What is the target here? It is a YlbF family regulator from the bacterium Tepidibacter, and the sequence shown may be only one domain of it.

Target sequence: MNNKTKELVEFICDTDEFMNLKNAKRNIDKNKNLKKQVDDFKKRQLKMQKSKLSKEQLNSEMMRLNNDFKALHEIPQVTEFFQSTKEFNNMMFNLFKEINILLDSKLNSKK

Where does the binder sit? The binder is an antibody Fv, with its heavy chain written HC and its light chain LC, and both chains are numbered sequentially. It covers a mostly helical face of the target. One part is greasy and aromatic, with F41, M62, L65, F69, F82, F93 and F96. Around it lie polar residues such as Q45, Q49, N66 and N100, and the charged K86, K97 and D104. A short loop, S51 to L53, borders the site.

In the starting pose, HC L28, P30 and F31 lie against the greasy patch, HC D54 pairs with K86, and LC D93 pairs with K97.

Starting binder sequence: VH: QVQLKESGPGLVAPSQSLSITCTVSGFLLPFYDVHWVRQPPGKGLEWLGVIDSDGNTKYNSALMSRLSINRDNSKSQVFLKLNSLQTDDTAIYYCARGNSDYMQQLAYWGQGTLVTVSA VL: DIQMTQSPASLSASVGETVTITCRASENVVNFLAWYQHKQGKSPQLLVYNARNLAEGVPSRFSGSGSGTQFSLKINSLQPEDFGSYYCQHIMDLPLTFGGGTKLEIK

The predicted pose of the binder on its target:
């Protein structure tokens, strides 16, 4: 990894959004039961998206996942983890958007 | 396997309200944005609005006084309501999913439902 | 609101020809632009996102280009299944406005 890429990663790691996500993830990971529940929920979401389920099986899994999400989202550590993840992803999107704006400016400048 | 399906009234009289339900499968509403788009006969696509993963909404400026979008996460349903209908609200109405909560290209579309506004 | 101006409004071409459809944004949208194909009786289908990235399953004869306010969709070696309408849409900021569309007809 070249030095400029490393510097960019260090910048990202110094943001409030990254630090908040890191702290929220740590708070989840402290509790092994909670970590398992969050990890299992995420795996089931992915499996539902990729699997070819019957209409009946899909509807049943959707209802179960909706109920599990509602229960998980009531736990403050999980709420903070989901919110911190969203905020970090938004920050990363805005960073890439700004990079593209700056590159576009360079491509369209006289030099 | 991501799917969206619209269900609407078909025929509605002017001045009444339109209600369309989008039922989704293969994803959970708290994790994705859902958009509404319509196409009047012989015309182009018109973006109507969005309900985001948190449940916040944004609307087409020309329609925002008449338009509302709501959802029921436990039923995996998104609702479009358009009040004070006029004949030029006749269109095929689509719901569509963004690619993620921050990338909004519409990769998944419902089949569409035709709504005709006529006396 | 960002307005999208698409041209031409209609286009006739033969199978095997190469066509180009253009889209202009009223403000800089960088590369945040999508292209859709819409055939009568079907749902719209995403072709291109972020100006030039092909969506999954889209044939390589389609290509997107441009940045800022000027964008193009190019279809090399037209096939019979390519006839229909094409729309650009910016994905920069809400509202996500569409261009007026281009109807591509077989000659």
């Amino acid at each position: 990894m070249n030095n400029k890429t490393k510097e960019l990663v260090e910048f990202i790691c110094d943001t409030d959004e990254f630090m908040n996500l890191k702290n929220a993830k740590r708070n989840i990971d402290k509790n092994k039961n909670l970590k398992k529940q969050v990890d299992d929920f995420k795996k089931r979401q992915l499996k539902m998206q990729k699997s070819k389920l019957s209409k009946e099986q899909l509807n049943s899994e959707m209802m179960r996942l909706n109920n599990d999400f509602k229960a998980l989202h009531e736990i403050p550590q999980v709420t903070e983890f989901f919110q911190s993840t969203k905020e970090f992803n938004n920050m990363m999107f805005n960073l890439f958007k700004e990079i593209n704006i700056l590159l576009d400016s360079k491509l369209n400048s006289k030099k | 396997q991501v799917q969206l399906k619209e269900s609407g009234p078909g025929l509605v009289a002017p001045s009444q309200s339109l209600s369309i339900t989008c039922t989704v499968s293969g994803f959970l509403l708290p994790f994705y944005d859902v958009h509404w788009v319509r196409q009047p006969p012989g015309k182009g696509l018109e973006w109507l609005g969005v309900i985001d993963s948190d449940g916040n909404t944004k609307y087409n400026s020309a329609l925002m006084s008449r338009l509302s979008i709501n959802r029921d996460n436990s039923k995996s349903q998104v609702f479009l309501k358009l009040n004070s209908l006029q004949t030029d609200d006749t269109a095929i109405y689509y719901c569509a999913r963004g690619n993620s909560d921050y990338m909004q290209q519409l990769a998944y579309w419902g089949q569409g439902t035709l709504v005709t506004v006529s006396a | 609101d960002i307005q999208m101006t698409q041209s031409p409004a209609s286009l006739s071409a033969s199978v095997g020809e190469t066509v180009t459809i253009t889209c202009r944004a009223s403000e800089n949208v960088v590369n945040f632009l999508a292209w859709y194909q819409h055939k009568q009786g079907k749902s719209p289908q995403l072709l291109v996102y972020n100006a030039r990235n092909l969506a999954e399953g889209v044939p390589s004869r389609f290509s997107g280009s441009g940045s800022g306010t000027q964008f193009s969709l190019k279809i090399n070696s037209l096939q019979p299944e390519d006839f229909g309408s094409y729309y650009c849409q910016h994905i920069m900021d809400l509202p996500l406005t569409f261009g007026g569309g281009t109807k591509l007809e077989i000659k």

How are the mutants judged? Every structure and every outcome below is computed by a model that scores the interface; nothing is measured in a laboratory. Each mutant is compared with the running best, which is the starting design at first.

I'm curious whether HC G26N with HC F27Y is predicted to leave the target bound more firmly than the running best does. Both positions are in CDR-H1. G26 lightly touches M48, Q49, L58 and M62, and F27 grazes M48 and M62.

Result: No, far less firmly, by prediction. The model settles on no reliable pose, so the new contacts can't be read and neither change can be singled out. Both add a polar group beside M48 and M62, which may not help, but that is only a guess. The running best stays as it is.

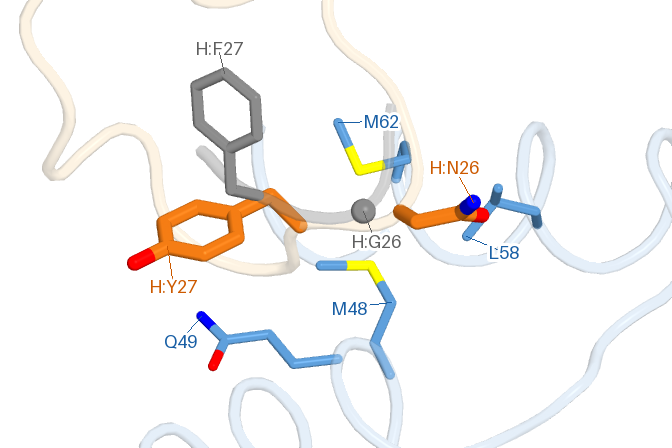
HC G26N and F27Y, with the old side chains in gray, the new ones in orange and target residues M48, Q49, L58 and M62 in blue, laid onto the earlier design's pose. In every panel, a dashed line is a polar contact in that particular model; the text counts only contacts that most of the models share.

Would a mutant with HC K58Q, LC V30L and LC N31F be preferred over the running best? HC K58, in CDR-H2, has no lasting contact with the target. In CDR-L1, LC V30 packs against N100 and I101, while LC N31 only brushes N100.

Result: No, the running best is predicted to bind far better, and it is kept. No trustworthy pose emerges for the mutant. Both light-chain changes bring in bulkier side chains, so crowding near N100 is a plausible cause, though the three changes are not separated.

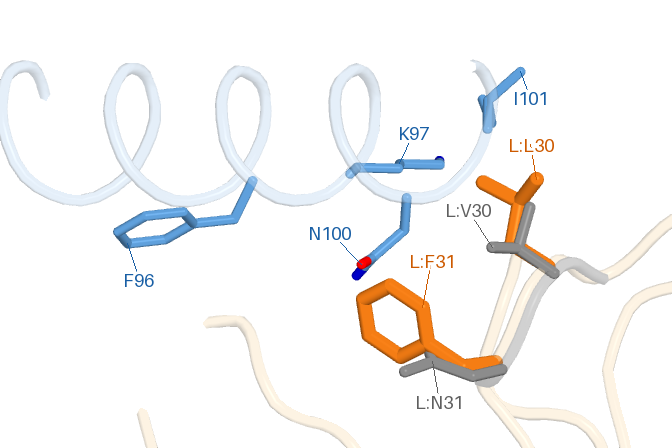
LC V30L and N31F near target residues F96, K97, N100 and I101, laid onto the earlier design's pose.

Thinking about HC G26R for the binder: is it worth it? This is a single change in CDR-H1. G26 has no side chain to offer and makes only light contact with M48, Q49, L58 and M62.

Result: Probably, yes. A plain gain in binding is predicted, and R26 is carried forward. Its side chain hydrogen-bonds to the backbone of M48 and S51 and packs against M48 and L58. Two hydrogen bonds disappear elsewhere, from HC Q1 to the backbone of L53 and from HC Y32 to Q49. The likely reason for the gain is that a long, polar side chain makes contacts that glycine cannot.

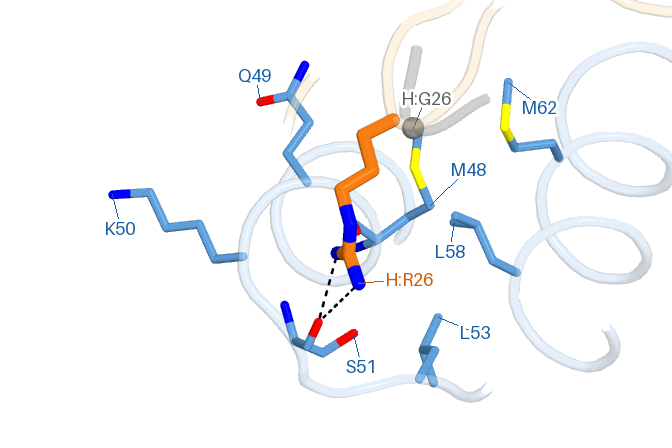
HC G26R near target residues M48, Q49, K50, S51, L53, L58 and M62.

How do HC K58Q and HC M103P affect this binder compared with the running best? K58 is in CDR-H2 and M103 in CDR-H3, and neither has a lasting contact with the target.

Result: The mutant probably underperforms the running best, which stays in place. Q58 still touches nothing steadily. P103 now packs against F93, and HC R26 adds a hydrogen bond to the backbone of Q49, but HC Y102 no longer packs against N89 and N90. That loss may matter, though the contacts don't settle it, and the two changes are not told apart.

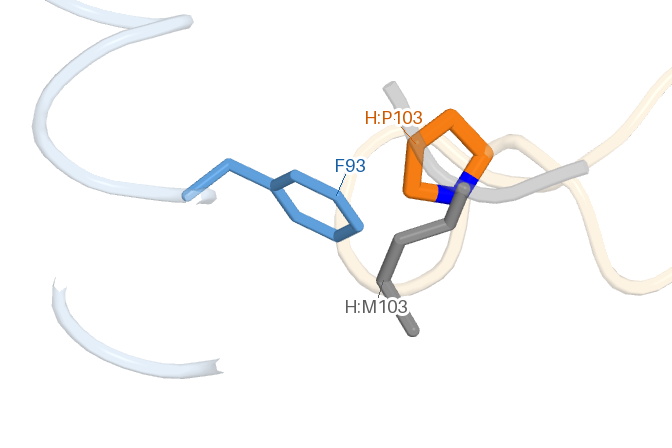
HC M103P near target residue F93.

Is the target predicted to be bound more firmly than in the running best when HC R26G, LC V30L and LC N31I are combined? R26 hydrogen-bonds to the backbone of M48 and S51 and packs against M48 and L58. LC V30 packs against N100 and I101, and LC N31 just reaches N100.

Result: No, far less firmly, the model predicts, so all three changes are dropped. Again there is no dependable pose to read. Glycine gives up everything the arginine side chain does, which probably contributes, but the light-chain changes may be just as much to blame.

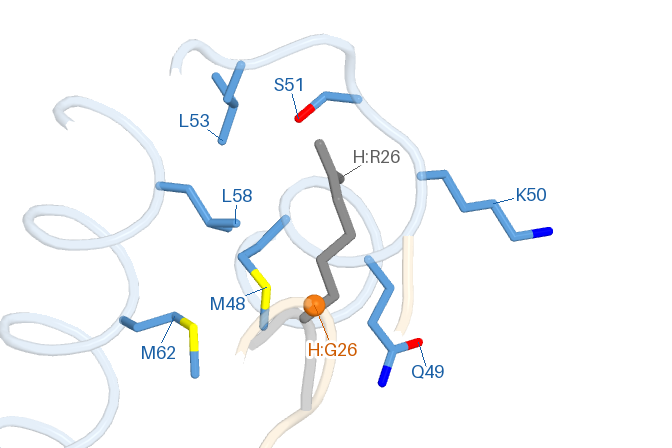
HC R26G near target residues M48, Q49, K50, S51, L53, L58 and M62, laid onto the earlier design's pose.

Would HC D54N, HC Q104L and HC L106F together be preferred over the running best? D54, in CDR-H2, packs against K86 and forms a salt bridge with it. Q104 and L106, both in CDR-H3, have no lasting contact with the target.

Result: Yes, the mutant is predicted to bind better, by a plain margin, and all three changes are carried forward. N54 trades the salt bridge for a hydrogen bond to K86. L104 and F106 still make no steady contact. These contacts don't explain the gain, and the credit can't be divided among the three.

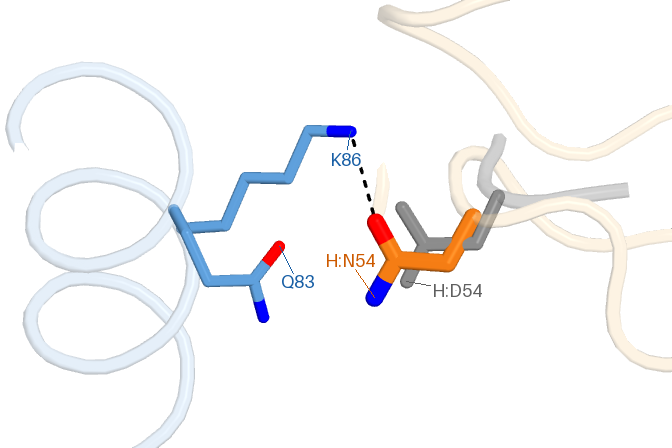
HC D54N near target residues Q83 and K86.

Thinking about LC F32T: worth it? This single change is in CDR-L1, where F32 packs against K97.

Result: Probably not; binding is predicted to fall, and F32 stays. T32 still packs against K97, but LC V30 loses its packing against D104. Threonine is smaller and has no aromatic ring, so it may support this corner less well.

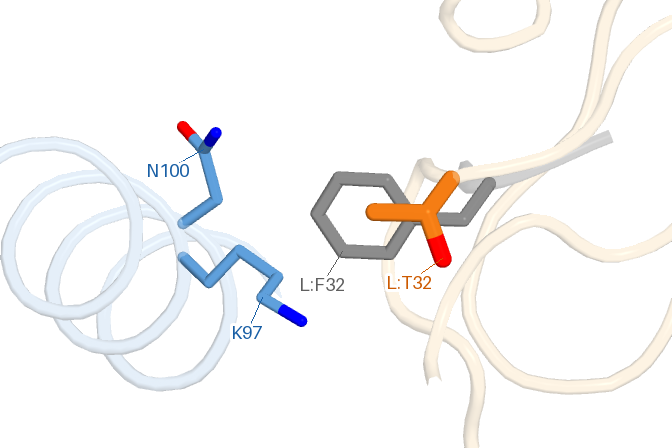
LC F32T near target residues K97 and N100.

How do HC P30Q, HC N54D and LC V30L affect the binder compared with the running best? HC P30, in CDR-H1, packs against F69, and its backbone hydrogen-bonds to K86. HC N54 also hydrogen-bonds to K86. LC V30 packs against N100, I101 and D104.

Result: The mutant probably underperforms by a wide margin, and the running best is unchanged. The model finds no convincing pose. Glutamine puts a polar side chain where proline meets the aromatic F69, which may hurt, but none of the three changes is isolated.

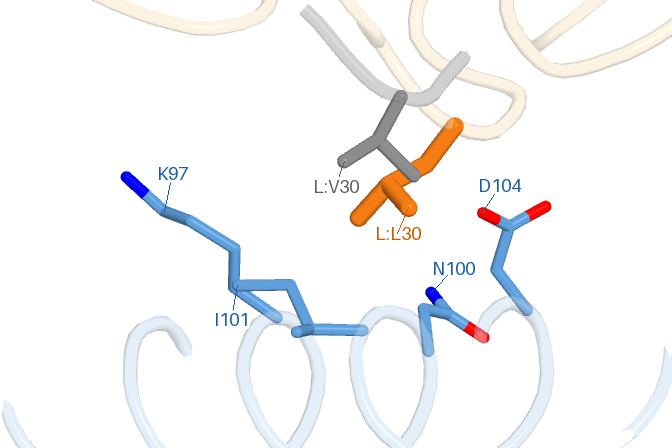
LC V30L near target residues K97, N100, I101 and D104.

What about HC L28S, HC Y32W and LC F32Y: is the target predicted to be held more firmly than by the running best? HC L28 packs against F41, M62 and L65. HC Y32, also in CDR-H1, merely skims Q49. LC F32 packs against K97.

Result: No, far less firmly, according to the prediction, and none of the changes is kept. The pose is too uncertain to give contacts. Serine is small and polar, a poor match for the greasy trio that leucine covers, so L28S is a reasonable suspect but not a proven one.

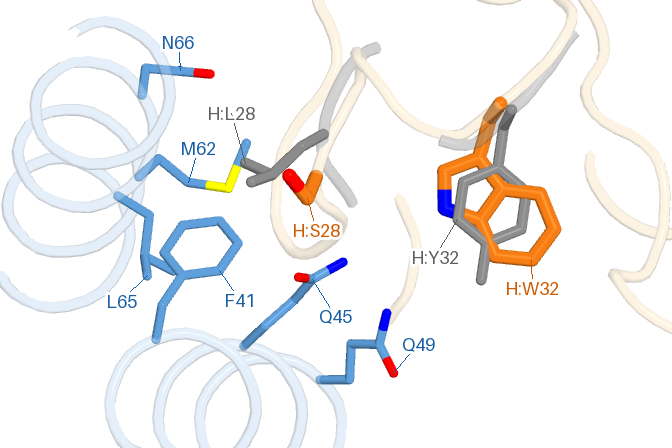
HC L28S and Y32W near target residues F41, Q45, Q49, M62, L65 and N66, laid onto the earlier design's pose.

Would HC M103P with HC Q105R be preferred over the running best? Both positions are in CDR-H3. M103 makes only slight contact with F93, and Q105 has no lasting contact.

Result: Yes, better binding is predicted, again by a plain margin, and both changes are carried forward. Neither new side chain gains much itself: P103 still only grazes F93, and R105 touches nothing steadily. The neighbors shift instead. HC Y102 now packs against F96 and K97 while losing N89, HC L28 adds Q45, and LC V30 gives up N100. The better placement of Y102 may be what helps. M103P also appears in the losing pair with K58Q, so its effect seems to depend on its company or on the rest of the design.

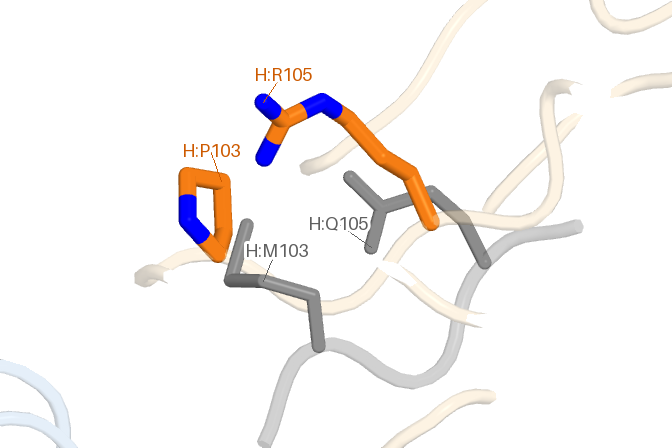
HC M103P and Q105R, with the old binder laid onto the new pose and no target residue close enough to be drawn.

Thinking about HC R26G with HC F31L: worth it? R26 now hydrogen-bonds to the backbone of M48, Q49 and S51 and packs against M48 and L58. F31, in CDR-H1, packs against F41, Q45, F69 and F82.

Result: Probably not; a large fall in binding is predicted, and both original residues stay. G26 keeps only faint contacts, and L31 hardly reaches Q45. HC S53 gains packing against K86 and HC L104 against F93, but HC L28 loses M62, HC N73 loses its backbone hydrogen bond to N66, and LC V30 loses I101. The likely reason is the loss of arginine's polar reach and phenylalanine's aromatic bulk, in shares that can't be known.

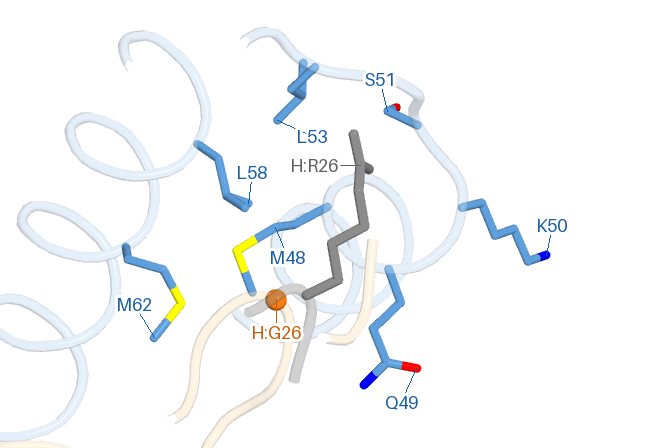
HC R26G near target residues M48, Q49, K50, S51, L53, L58 and M62.

How do HC K58Q and LC F32T affect the binder compared with the running best? K58 has no lasting contact. F32 now packs against K97, N100 and I101.

Result: The mutant probably matches the running best, which is retained. Q58 remains without steady contact, and T32 barely meets N100. The contacts alone would suggest a loss, and F32T on its own is predicted to be worse in an earlier background. Either K58Q offsets the cost or the newer design tolerates it; this mutant can't say which.

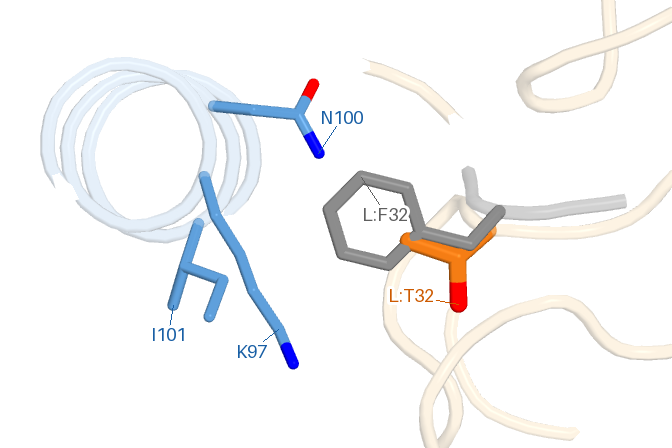
LC F32T near target residues K97, N100 and I101.

With HC R26Y, HC Y102I and LC F32D, is the target predicted to be bound more firmly than in the running best? R26 holds the backbone of M48, Q49 and S51 and packs against M48 and L58. HC Y102, in CDR-H3, packs against F93, F96 and K97 and hydrogen-bonds to N100. LC F32 packs against K97, N100 and I101.

Result: No, far less firmly, by the model's estimate, and the running best stands. The whole pose shifts. Y26 packs only against L58, I102 only against F93, and D32 scarcely contacts K97. HC L28 and HC F31 both lose Q45, and LC N31 loses a hydrogen bond to N100. Isoleucine has neither the ring nor the hydroxyl of tyrosine, which may explain part of the drop, but all three changes are tangled together.

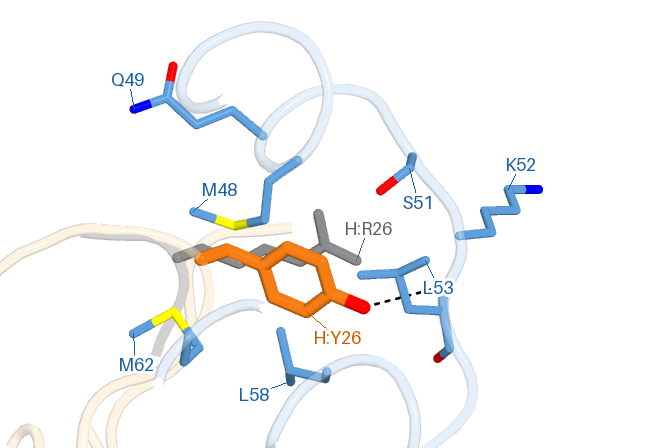
HC R26Y near target residues M48, Q49, S51, K52, L53, L58 and M62.

Would the HC F27L mutant be preferred over the running best? This is a single change in CDR-H1, where F27 has slight contact with M48, Q49 and M62.

Result: No, the running best is predicted to bind better, and F27 is kept. L27 itself packs against Q49, yet its neighbors suffer: R26 loses M48, L28 loses M62 and F31 loses F41. F31 gains K86, HC S74 gains a backbone hydrogen bond to N66, and HC K5 comes near the target's K55, which has the same charge. The aromatic ring at 27 may help keep its neighbors in place.

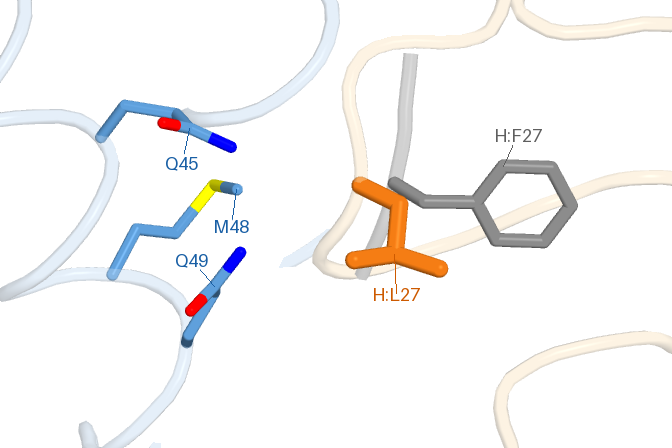
HC F27L near target residues Q45, M48 and Q49.

Thinking about HC F31A with HC N54D: worth it? F31 packs against F41, Q45, F69 and F82, and N54 hydrogen-bonds to K86.

Result: Probably not; a large drop in binding is predicted, and neither change is kept. A31 has no lasting contact. D54 regains a salt bridge with K86, but the backbone hydrogen bonds from HC P30 and HC S53 to K86 vanish. HC S74 gains a backbone hydrogen bond to N66, and HC K5 again comes close to K55. Alanine is too small to replace the aromatic ring, which is a likely cause, and the restored salt bridge doesn't appear to make up the difference.

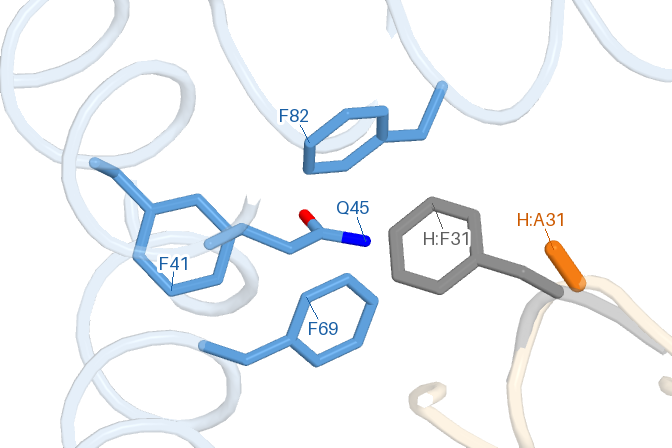
HC F31A near target residues F41, Q45, F69 and F82.

Which design comes out on top? It is the running best left after that last mutant, carrying HC G26R, D54N, M103P, Q104L, Q105R and L106F, with the light chain unchanged. It is predicted to bind far better than the starting design, and its modelled interface is confident.

Final binder sequence: VH: QVQLKESGPGLVAPSQSLSITCTVSRFLLPFYDVHWVRQPPGKGLEWLGVIDSNGNTKYNSALMSRLSINRDNSKSQVFLKLNSLQTDDTAIYYCARGNSDYPLRFAYWGQGTLVTVSA VL: DIQMTQSPASLSASVGETVTITCRASENVVNFLAWYQHKQGKSPQLLVYNARNLAEGVPSRFSGSGSGTQFSLKINSLQPEDFGSYYCQHIMDLPLTFGGGTKLEIK

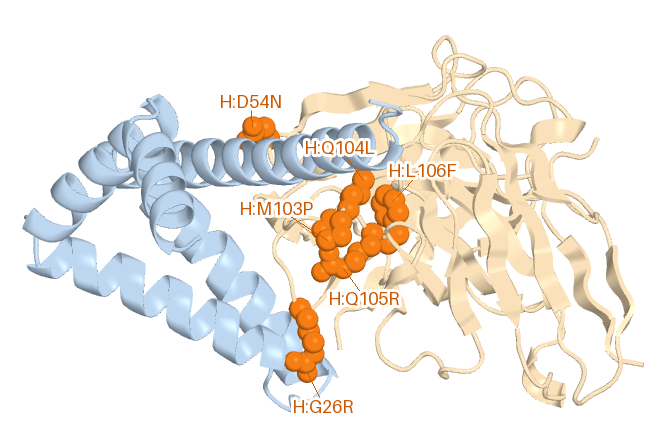
The whole final complex, with the target in pale blue, the binder in pale orange and the side chains that differ from the start as orange spheres.

What does this target want from a binder? The predictions favor a CDR-H1 that does most of the work. At HC 26 they favor arginine, long and polar enough to hold the backbone of M48, Q49 and S51; that predicted gain is seen with the change alone. At HC 27 they favor phenylalanine over leucine, also tested alone. At HC 31 a large aromatic side chain looks important for F41, F69 and F82, since both smaller replacements come with large predicted losses, though always alongside another change. HC L28 and HC P30 suit the greasy patch, and polar replacements there appear only in failing combinations.

What about the rest? Near K86, asparagine at HC 54 is part of a predicted gain, and aspartate returns only in losing mutants, so a salt bridge there is no guarantee of better predicted binding. HC Y102 offers a ring for F93 and F96 and a hydrogen bond to N100. On the light chain, D93 keeps its opposite charge facing K97, and V30 and N31 seem best left alone, because bulkier side chains there appear only in large predicted losses, never tested singly. LC F32 is less clear: threonine is predicted to cost binding in one background and, paired with K58Q, to cost nothing in another.

What is best avoided? The predictions advise against trimming the aromatic side chains of CDR-H1, putting polar groups against the greasy patch, and judging a CDR-H3 change by its own contacts alone, since the predicted gains there come in groups and may work through neighbors.